User: What is the target, and where does the antibody sit on it?

Target: SARQIRKKWKEPEDIAFITTIMNNSQLLTFVEYFKPMKNFWKKISKILFQQYGYERNSRQCHDRFKVLY

Starting antibody Fv: VH: EVQLVQSGAEVKKPGESLKISCKGSGYNFTDHIHGWVRQMPGKGLEWMGLIYPDEDYIEYSPSFQGQVTISADKSITTAYLQWSSLKASDTAMYYCARTEGSMSPVYASWGQGTLVTVSS VL: DIVMTQTPLSSPVTLGQPASISCRSSQSLVDIFGKIHLSWLQQRPGQPPRLLIYEASNRFSGVPDRFSGSGAGTDFTLKISRVEAEDVGVYYCMQSRKPPFTFGGGTKVEIK

The predicted pose of the binder on its target:
Amino acid sequence: SARQIRKKWKEPEDIAFITTIMNNSQLLTFVEYFKPMKNFWKKISKILFQQYGYERNSRQCHDRFKVLY
Amino acid sequence: EVQLVQSGAEVKKPGESLKISCKGSGYNFTDHIHGWVRQMPGKGLEWMGLIYPDEDYIEYSPSFQGQVTISADKSITTAYLQWSSLKASDTAMYYCARTEGSMSPVYASWGQGTLVTVSS
Amino acid sequence: DIVMTQTPLSSPVTLGQPASISCRSSQSLVDIFGKIHLSWLQQRPGQPPRLLIYEASNRFSGVPDRFSGSGAGTDFTLKISRVEAEDVGVYYCMQSRKPPFTFGGGTKVEIK
Repeated sequence: SARQIRKKWKEPEDIAFITTIMNNSQLLTFVEYFKPMKNFWKKISKILFQQYGYERNSRQCHDRFKVLY
Repeated sequence: EVQLVQSGAEVKKPGESLKISCKGSGYNFTDHIHGWVRQMPGKGLEWMGLIYPDEDYIEYSPSFQGQVTISADKSITTAYLQWSSLKASDTAMYYCARTEGSMSPVYASWGQGTLVTVSS
Repeated sequence: DIVMTQTPLSSPVTLGQPASISCRSSQSLVDIFGKIHLSWLQQRPGQPPRLLIYEASNRFSGVPDRFSGSGAGTDFTLKISRVEAEDVGVYYCMQSRKPPFTFGGGTKVEIK
């Protein structure tokens, strides 16, 4: 169905995503070099849902970071 | 109150093993990077490596890779630095330090240091 | 590795006079969000290091306002506006932009 297709990231969602990463930046240098930080991406995913209502799993968050980097 | 309390001073002979500890309290231990820093007598600071317990992630300085083991025990909120066979050149002060979770990786809290003396 | 070059090696200062410490990195310390991964540490005699300045210019909690940091990219300065007896010690810059994290060689501030 259409709901199984990858949802496009809209600007307000990207802003929330970037803001969330900036507020959790101690690992940034490792994330920028694509080190495996699975629990970091789970945390970002949780914050996006809890604070903004965006449903993105940790893999989708990691993949979006790679796109925006 | 954030505290990093290190194990006491050690006097050792070359070839002996050693494991020193850094116990963190007053914060969520697994959410922070813990680093180890060496200071040889009369010398400056040298970054040895770090552990991020939430990811079981360890990064070593190339200068210390294969020379020491960094580890942590999350259940007792303690980071460790370990040698399998000490050398006289390991004589130094060793500090642990913790980053702040919301800032760039900067060491905001420091332990009191552990003096390790290795002599024959 | 990012090399941190710190000058001077020693800074003897008269009480109440300013001190200025320079730190230069071999690569930019700015991340993709514009944050500068440069910190300044103070080590008083016989004590562990203590954080003074993070992200080049932000004073850490409890640090007196006579300490200020400035700089951009690769050139950084720590200033002490009026040196007090308790400021004696060795000051280090540190980069945390890219592992291995590296320190400058240190600057000894002492009262003459």

Advisor: The target is the Myb-like domain of the Negative RAS protein regulator protein from Saccharomyces cerevisiae. Its site is mostly helical: the heavy chain meets target Q26, L27, F30 and the stretch from K35 to F40, while the light chain covers a patch including M22, L28, E32, Y33 and F65. Numbering runs sequentially along each chain. All structures and effects on binding described here are computed predictions, not laboratory measurements.

User: What does heavy H32S + light R97Y do?

Advisor: Affinity is expected to stay about level, so the starting design remains the baseline. Light R97 has a salt bridge to target E32 and a backbone hydrogen bond to T29, whereas tyrosine only grazes T29. Heavy position 32 loses its faint contact with target Q26. The pose shifts, and new contacts, including a salt bridge from heavy D31 to target K43, may offset the losses.

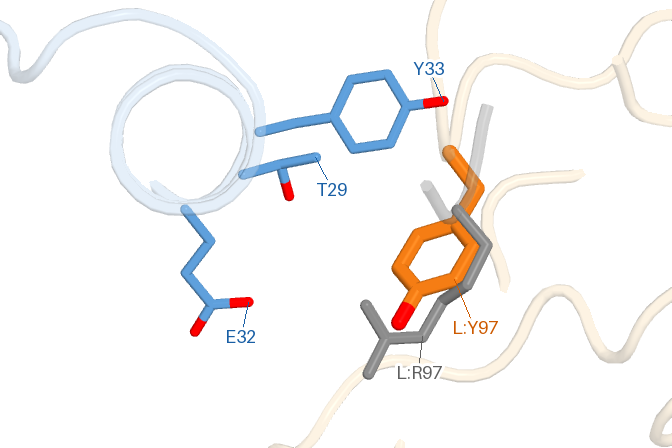
Light R97Y near target T29, E32 and Y33, with the old side chain gray, the new one orange and target residues blue. Dashes in these pictures mark polar contacts in a single prediction; the description keeps to bonds found in a majority of the models.

User: And heavy D31H + Y57V?

Advisor: This pair is expected to reduce affinity and is dropped. In the baseline, heavy D31 makes a backbone hydrogen bond to target Q26, and heavy Y57 rests against target F30, K35 and M37. Valine may be too small to cover that patch, but the variant cannot be placed reliably, so the cause is uncertain.

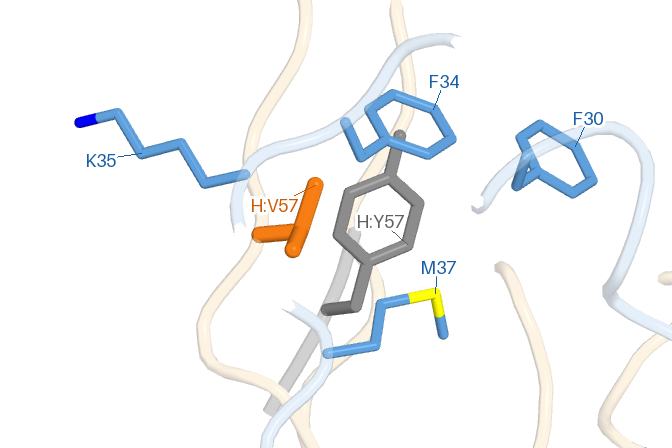
Heavy Y57V beside target F30, F34, K35 and M37.

User: What about heavy G101M + S102N?

Advisor: These edits are expected to enhance affinity, and both enter the baseline. Heavy G101 only brushes target N24, S25 and Q26, but M101 forms backbone-to-backbone hydrogen bonds with S25 and Q26. Heavy position 102 stays peripheral. Replacing flexible glycine may steady the loop, though neither edit is tested alone. Elsewhere, heavy D31 gains a salt bridge to target K43.

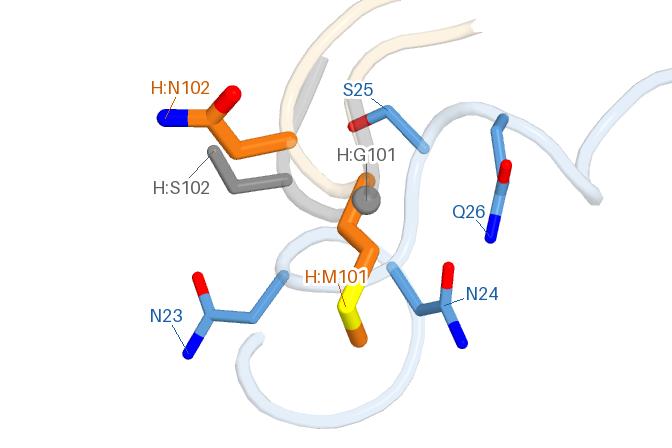
Heavy G101M + S102N alongside target N23, N24, S25 and Q26.

User: How does heavy V106S + light I32F fare?

Advisor: Reduced affinity is expected, so the baseline stands. Heavy position 106 has no lasting target contact with either side chain. Light position 32 keeps target F65 and Y69 but trades E32 for L68. Heavy D31 and D54 both lose their salt bridges to target K43, which may account for the decline.

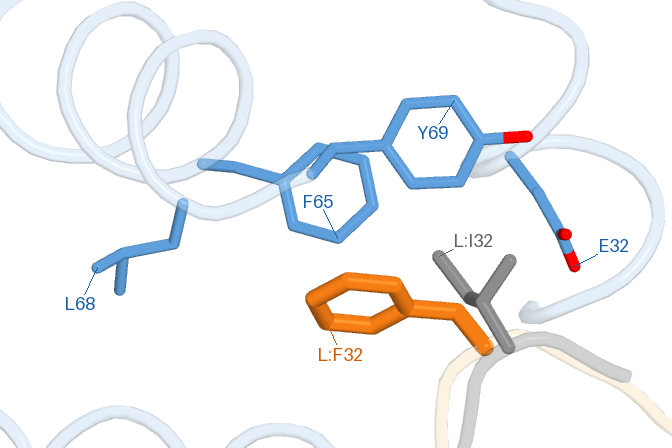
Light I32F among target E32, F65, L68 and Y69.

User: What happens with light I32F + H37N?

Advisor: This step is expected to enhance affinity, and both edits carry forward. Light F32 lies against target E32, F65 and Y69, as isoleucine does, and adds a backbone hydrogen bond to E32. Light N37 gives up the histidine's hydrogen bond to target T29. An aromatic ring plausibly suits these aromatic neighbours, but the outcome evidently depends on the accompanying edit.

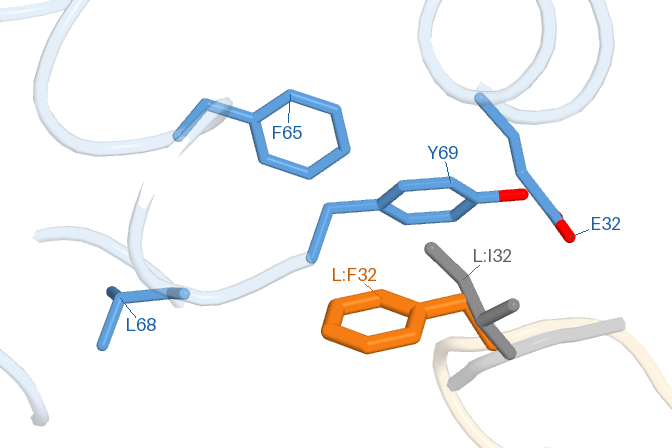
Light I32F with target E32, F65, L68 and Y69.

User: And light F60A?

Advisor: No real change in affinity is expected, and the edit is not kept. Neither the ring nor the alanine touches the target steadily, which probably explains why size matters little here.

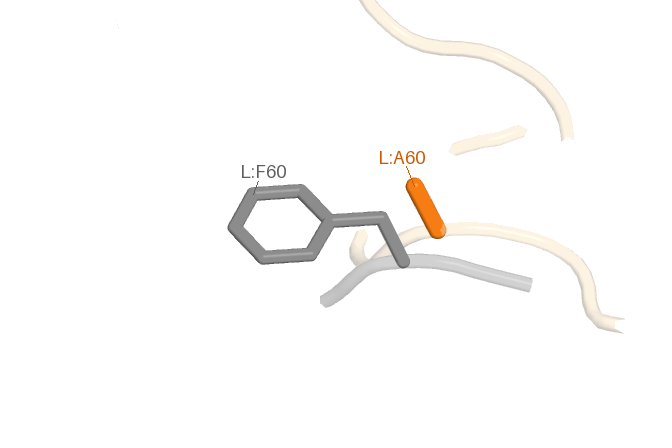
Light F60A, with no target residue close enough to draw.

User: What does heavy Y57F do?

Advisor: Predicted affinity is much the same, so the baseline keeps tyrosine. Phenylalanine still covers target F30, K35 and M37, though no longer P36. The hydroxyl therefore seems dispensable.

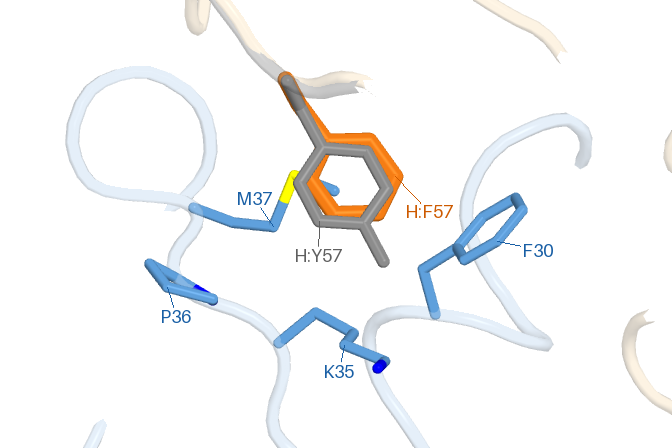
Heavy Y57F next to target F30, K35, P36 and M37.

User: What about heavy M101L + light K98R?

Advisor: The pair is expected to reduce affinity sharply and is discarded. Heavy L101 keeps the backbone bonds to target S25 and Q26, and light R98 stays against target Y33 while adding a hydrogen bond to it. These local contacts do not explain the drop. Farther away, heavy I33 leaves target F30, and heavy D54 loses its salt bridge to target K43.

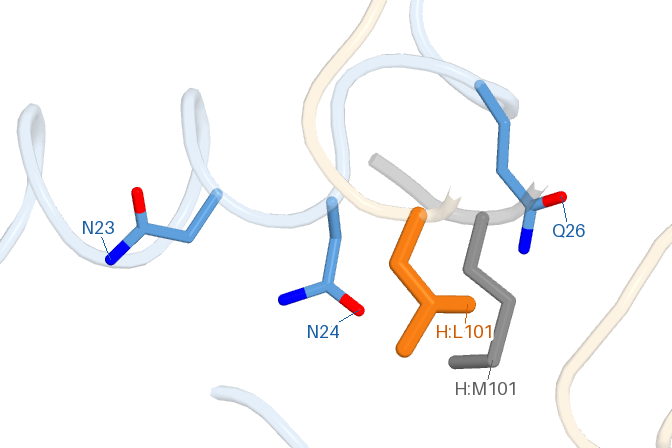
Heavy M101L near target N23, N24 and Q26.

User: And heavy N102T + light K98R?

Advisor: Affinity is expected to hold steady, and the baseline is unchanged. Heavy T102 skims target N23 and S25, as asparagine does, and light R98 again adds a hydrogen bond to target Y33. Since arginine is tolerated here, heavy M101L is the likelier cause of the previous step's loss.

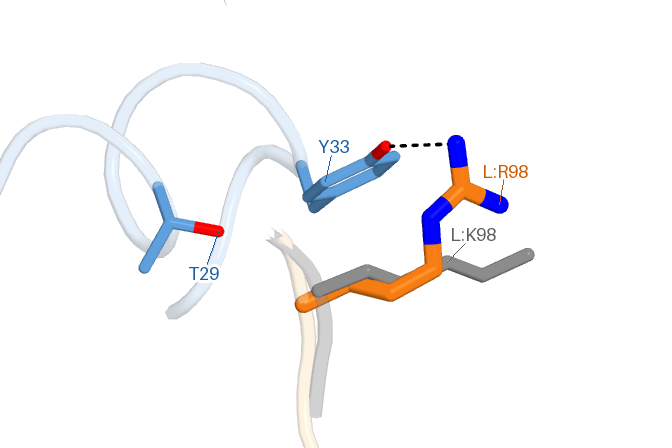
Light K98R beside target T29 and Y33.

User: How does heavy Y57F + M101K turn out?

Advisor: A large reduction in affinity is expected, so neither edit stays. Heavy F57 still covers target F30 and M37, and that edit alone is neutral, which points to M101K. The lysine retains the backbone bonds and even leans on target Q26, but heavy D31 loses its salt bridge to target K43. Unbranched, uncharged methionine may fit in a way that leucine and lysine cannot.

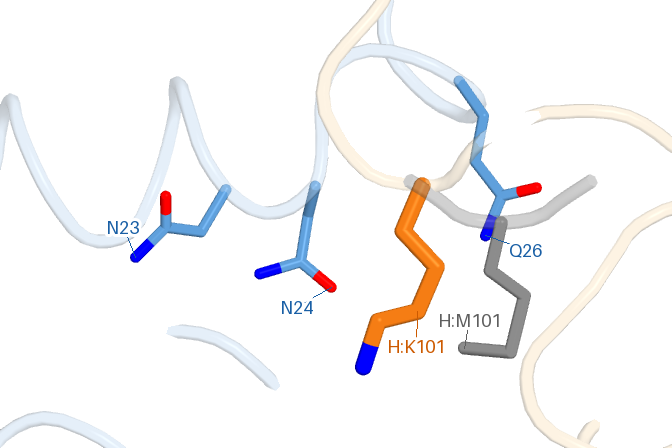
Heavy M101K near target N23, N24 and Q26.

User: What about heavy Y57F + P105L?

Advisor: Expected affinity hardly moves, leaving the baseline in place. Heavy F57 lets go of target P36, and heavy position 105 moves from target Q26 to F30, while heavy I33 loses its contact with F30. One hydrophobic contact may simply replace another.

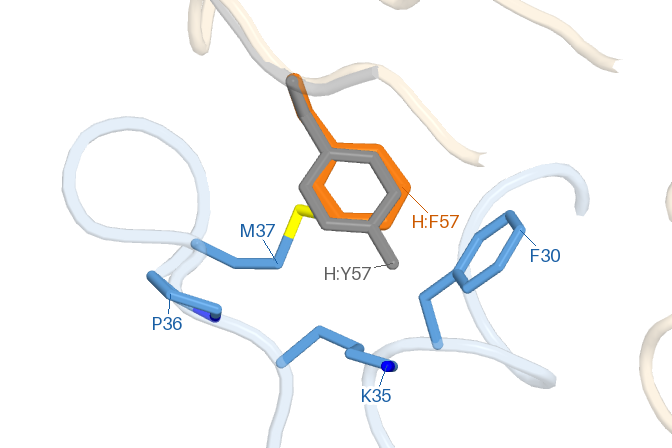
Heavy Y57F with target F30, K35, P36 and M37.

User: And heavy V106S alone?

Advisor: It is expected to enhance affinity slightly, and it joins the baseline. Neither valine nor serine holds a target contact, so any effect is presumably indirect. Heavy E59 gains a salt bridge to target K35, but that also appears in neutral steps. The earlier loss with this edit came in a different combination, so context seems to matter.

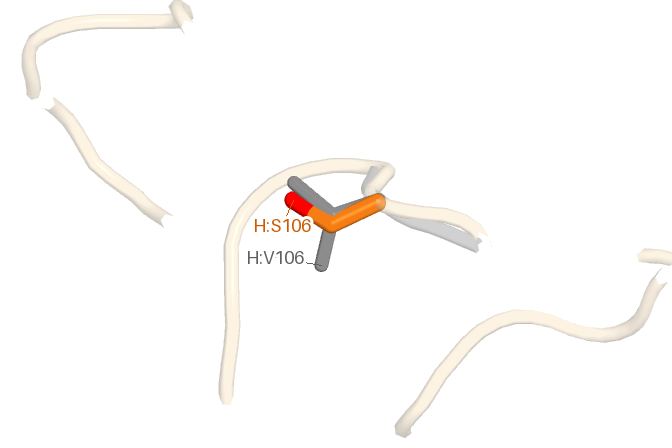
Heavy V106S, with no target residue within drawing range.

User: What does heavy D31S + light F101N do?

Advisor: This step is expected to reduce affinity and is set aside. Heavy S31 keeps the backbone bond to target Q26 but has no charge to pair with K43. Light N101 loses the ring's packing against target T29 and F30. Either loss could be responsible.

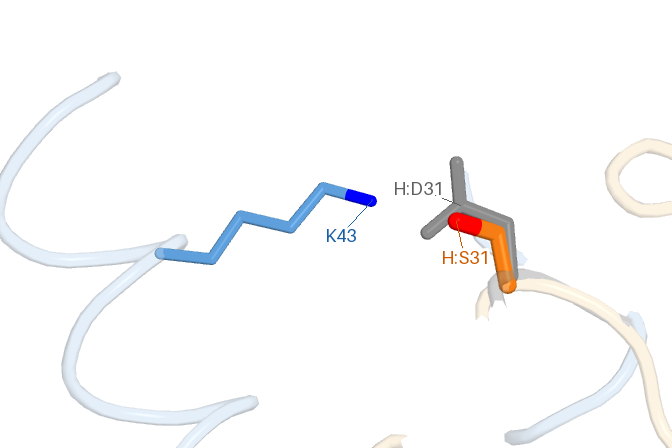
Heavy D31S near target K43.

User: And heavy D31Y + D54W?

Advisor: Affinity is expected to fall steeply, so both aspartates stay. Each forms a salt bridge with target K43. The aromatic replacements press against that lysine, with heavy Y31 also reaching target I47 and heavy W54 lying on target N39, but neither balances its charge. Heavy L50 and Y57 also come away from target F30, suggesting that the bulk disturbs neighbouring packing.

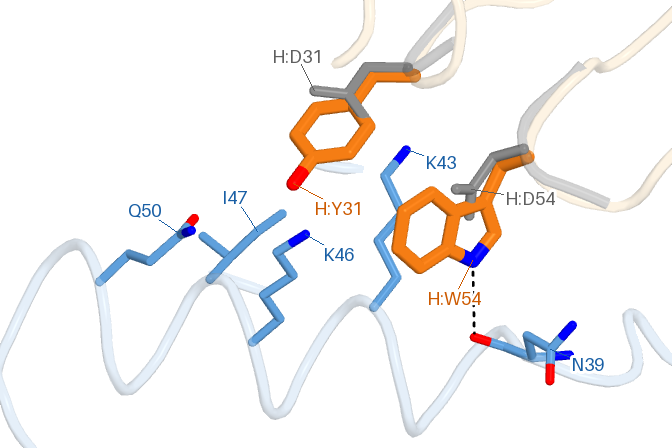
Heavy D31Y + D54W near target N39, K43, K46, I47 and Q50, with the old binder laid onto the new pose.

User: What about light K98M?

Advisor: This edit is expected to reduce affinity greatly and is not adopted. Methionine rests on target Y33 just as lysine does, so local packing offers no explanation. Several heavy chain contacts vanish, including the salt bridge from heavy D31 to target K43. The positive charge at light position 98 may help maintain the overall pose.

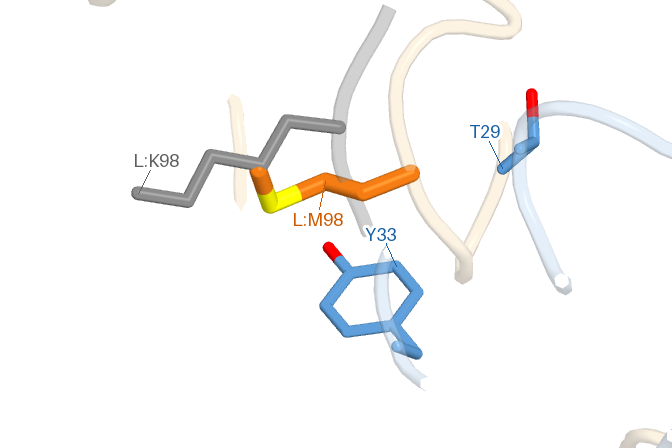
Light K98M beside target T29 and Y33.

User: Which design comes out best overall?

Advisor: It carries heavy G101M + S102N + V106S and light I32F + H37N. Together these edits are expected to enhance affinity greatly over the start, and the interface is predicted with confidence.

Final design: VH: EVQLVQSGAEVKKPGESLKISCKGSGYNFTDHIHGWVRQMPGKGLEWMGLIYPDEDYIEYSPSFQGQVTISADKSITTAYLQWSSLKASDTAMYYCARTEMNMSPSYASWGQGTLVTVSS VL: DIVMTQTPLSSPVTLGQPASISCRSSQSLVDFFGKINLSWLQQRPGQPPRLLIYEASNRFSGVPDRFSGSGAGTDFTLKISRVEAEDVGVYYCMQSRKPPFTFGGGTKVEIK

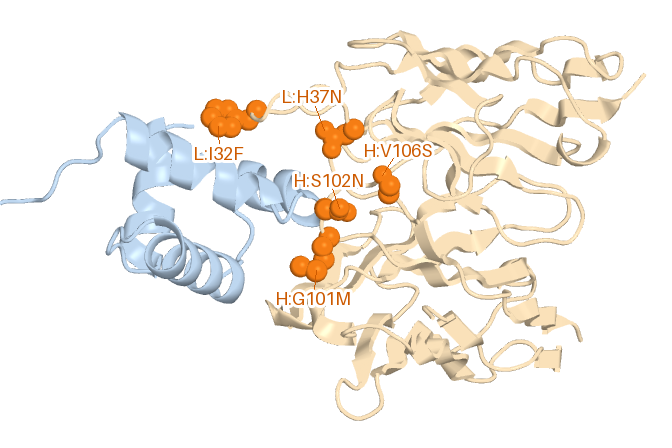
The whole final complex, with the target pale blue, the binder pale orange and side chains that differ from the start as orange spheres.

User: What does this target want from a binder?

Advisor: The predictions favor hydrogen bonds around target S25 and Q26, supplied by heavy D31, I33, T99, M101 and M103, largely through the backbone. At heavy position 101 they prefer methionine. They also favor acidic side chains at heavy 31 and 54 facing target K43, with heavy E55 bonding to the backbone of target K38 to F40.

Target F30 is surrounded by hydrophobic groups from heavy I33, L50 and Y57 and light P99 and F101, and either tyrosine or phenylalanine serves at heavy 57. On the light chain, the predictions favor F32, paired with N37, against target F65 and Y69, and a positive side chain at position 98 beside target Y33. Light F33 covers target I21, M22 and L28.

They argue against leucine or lysine at heavy 101, methionine at light 98, and bulky aromatics replacing both aspartates near target K43. Removing the rings at heavy 57 or light 101 also looks risky, although each of those edits is seen only alongside an edit to heavy D31.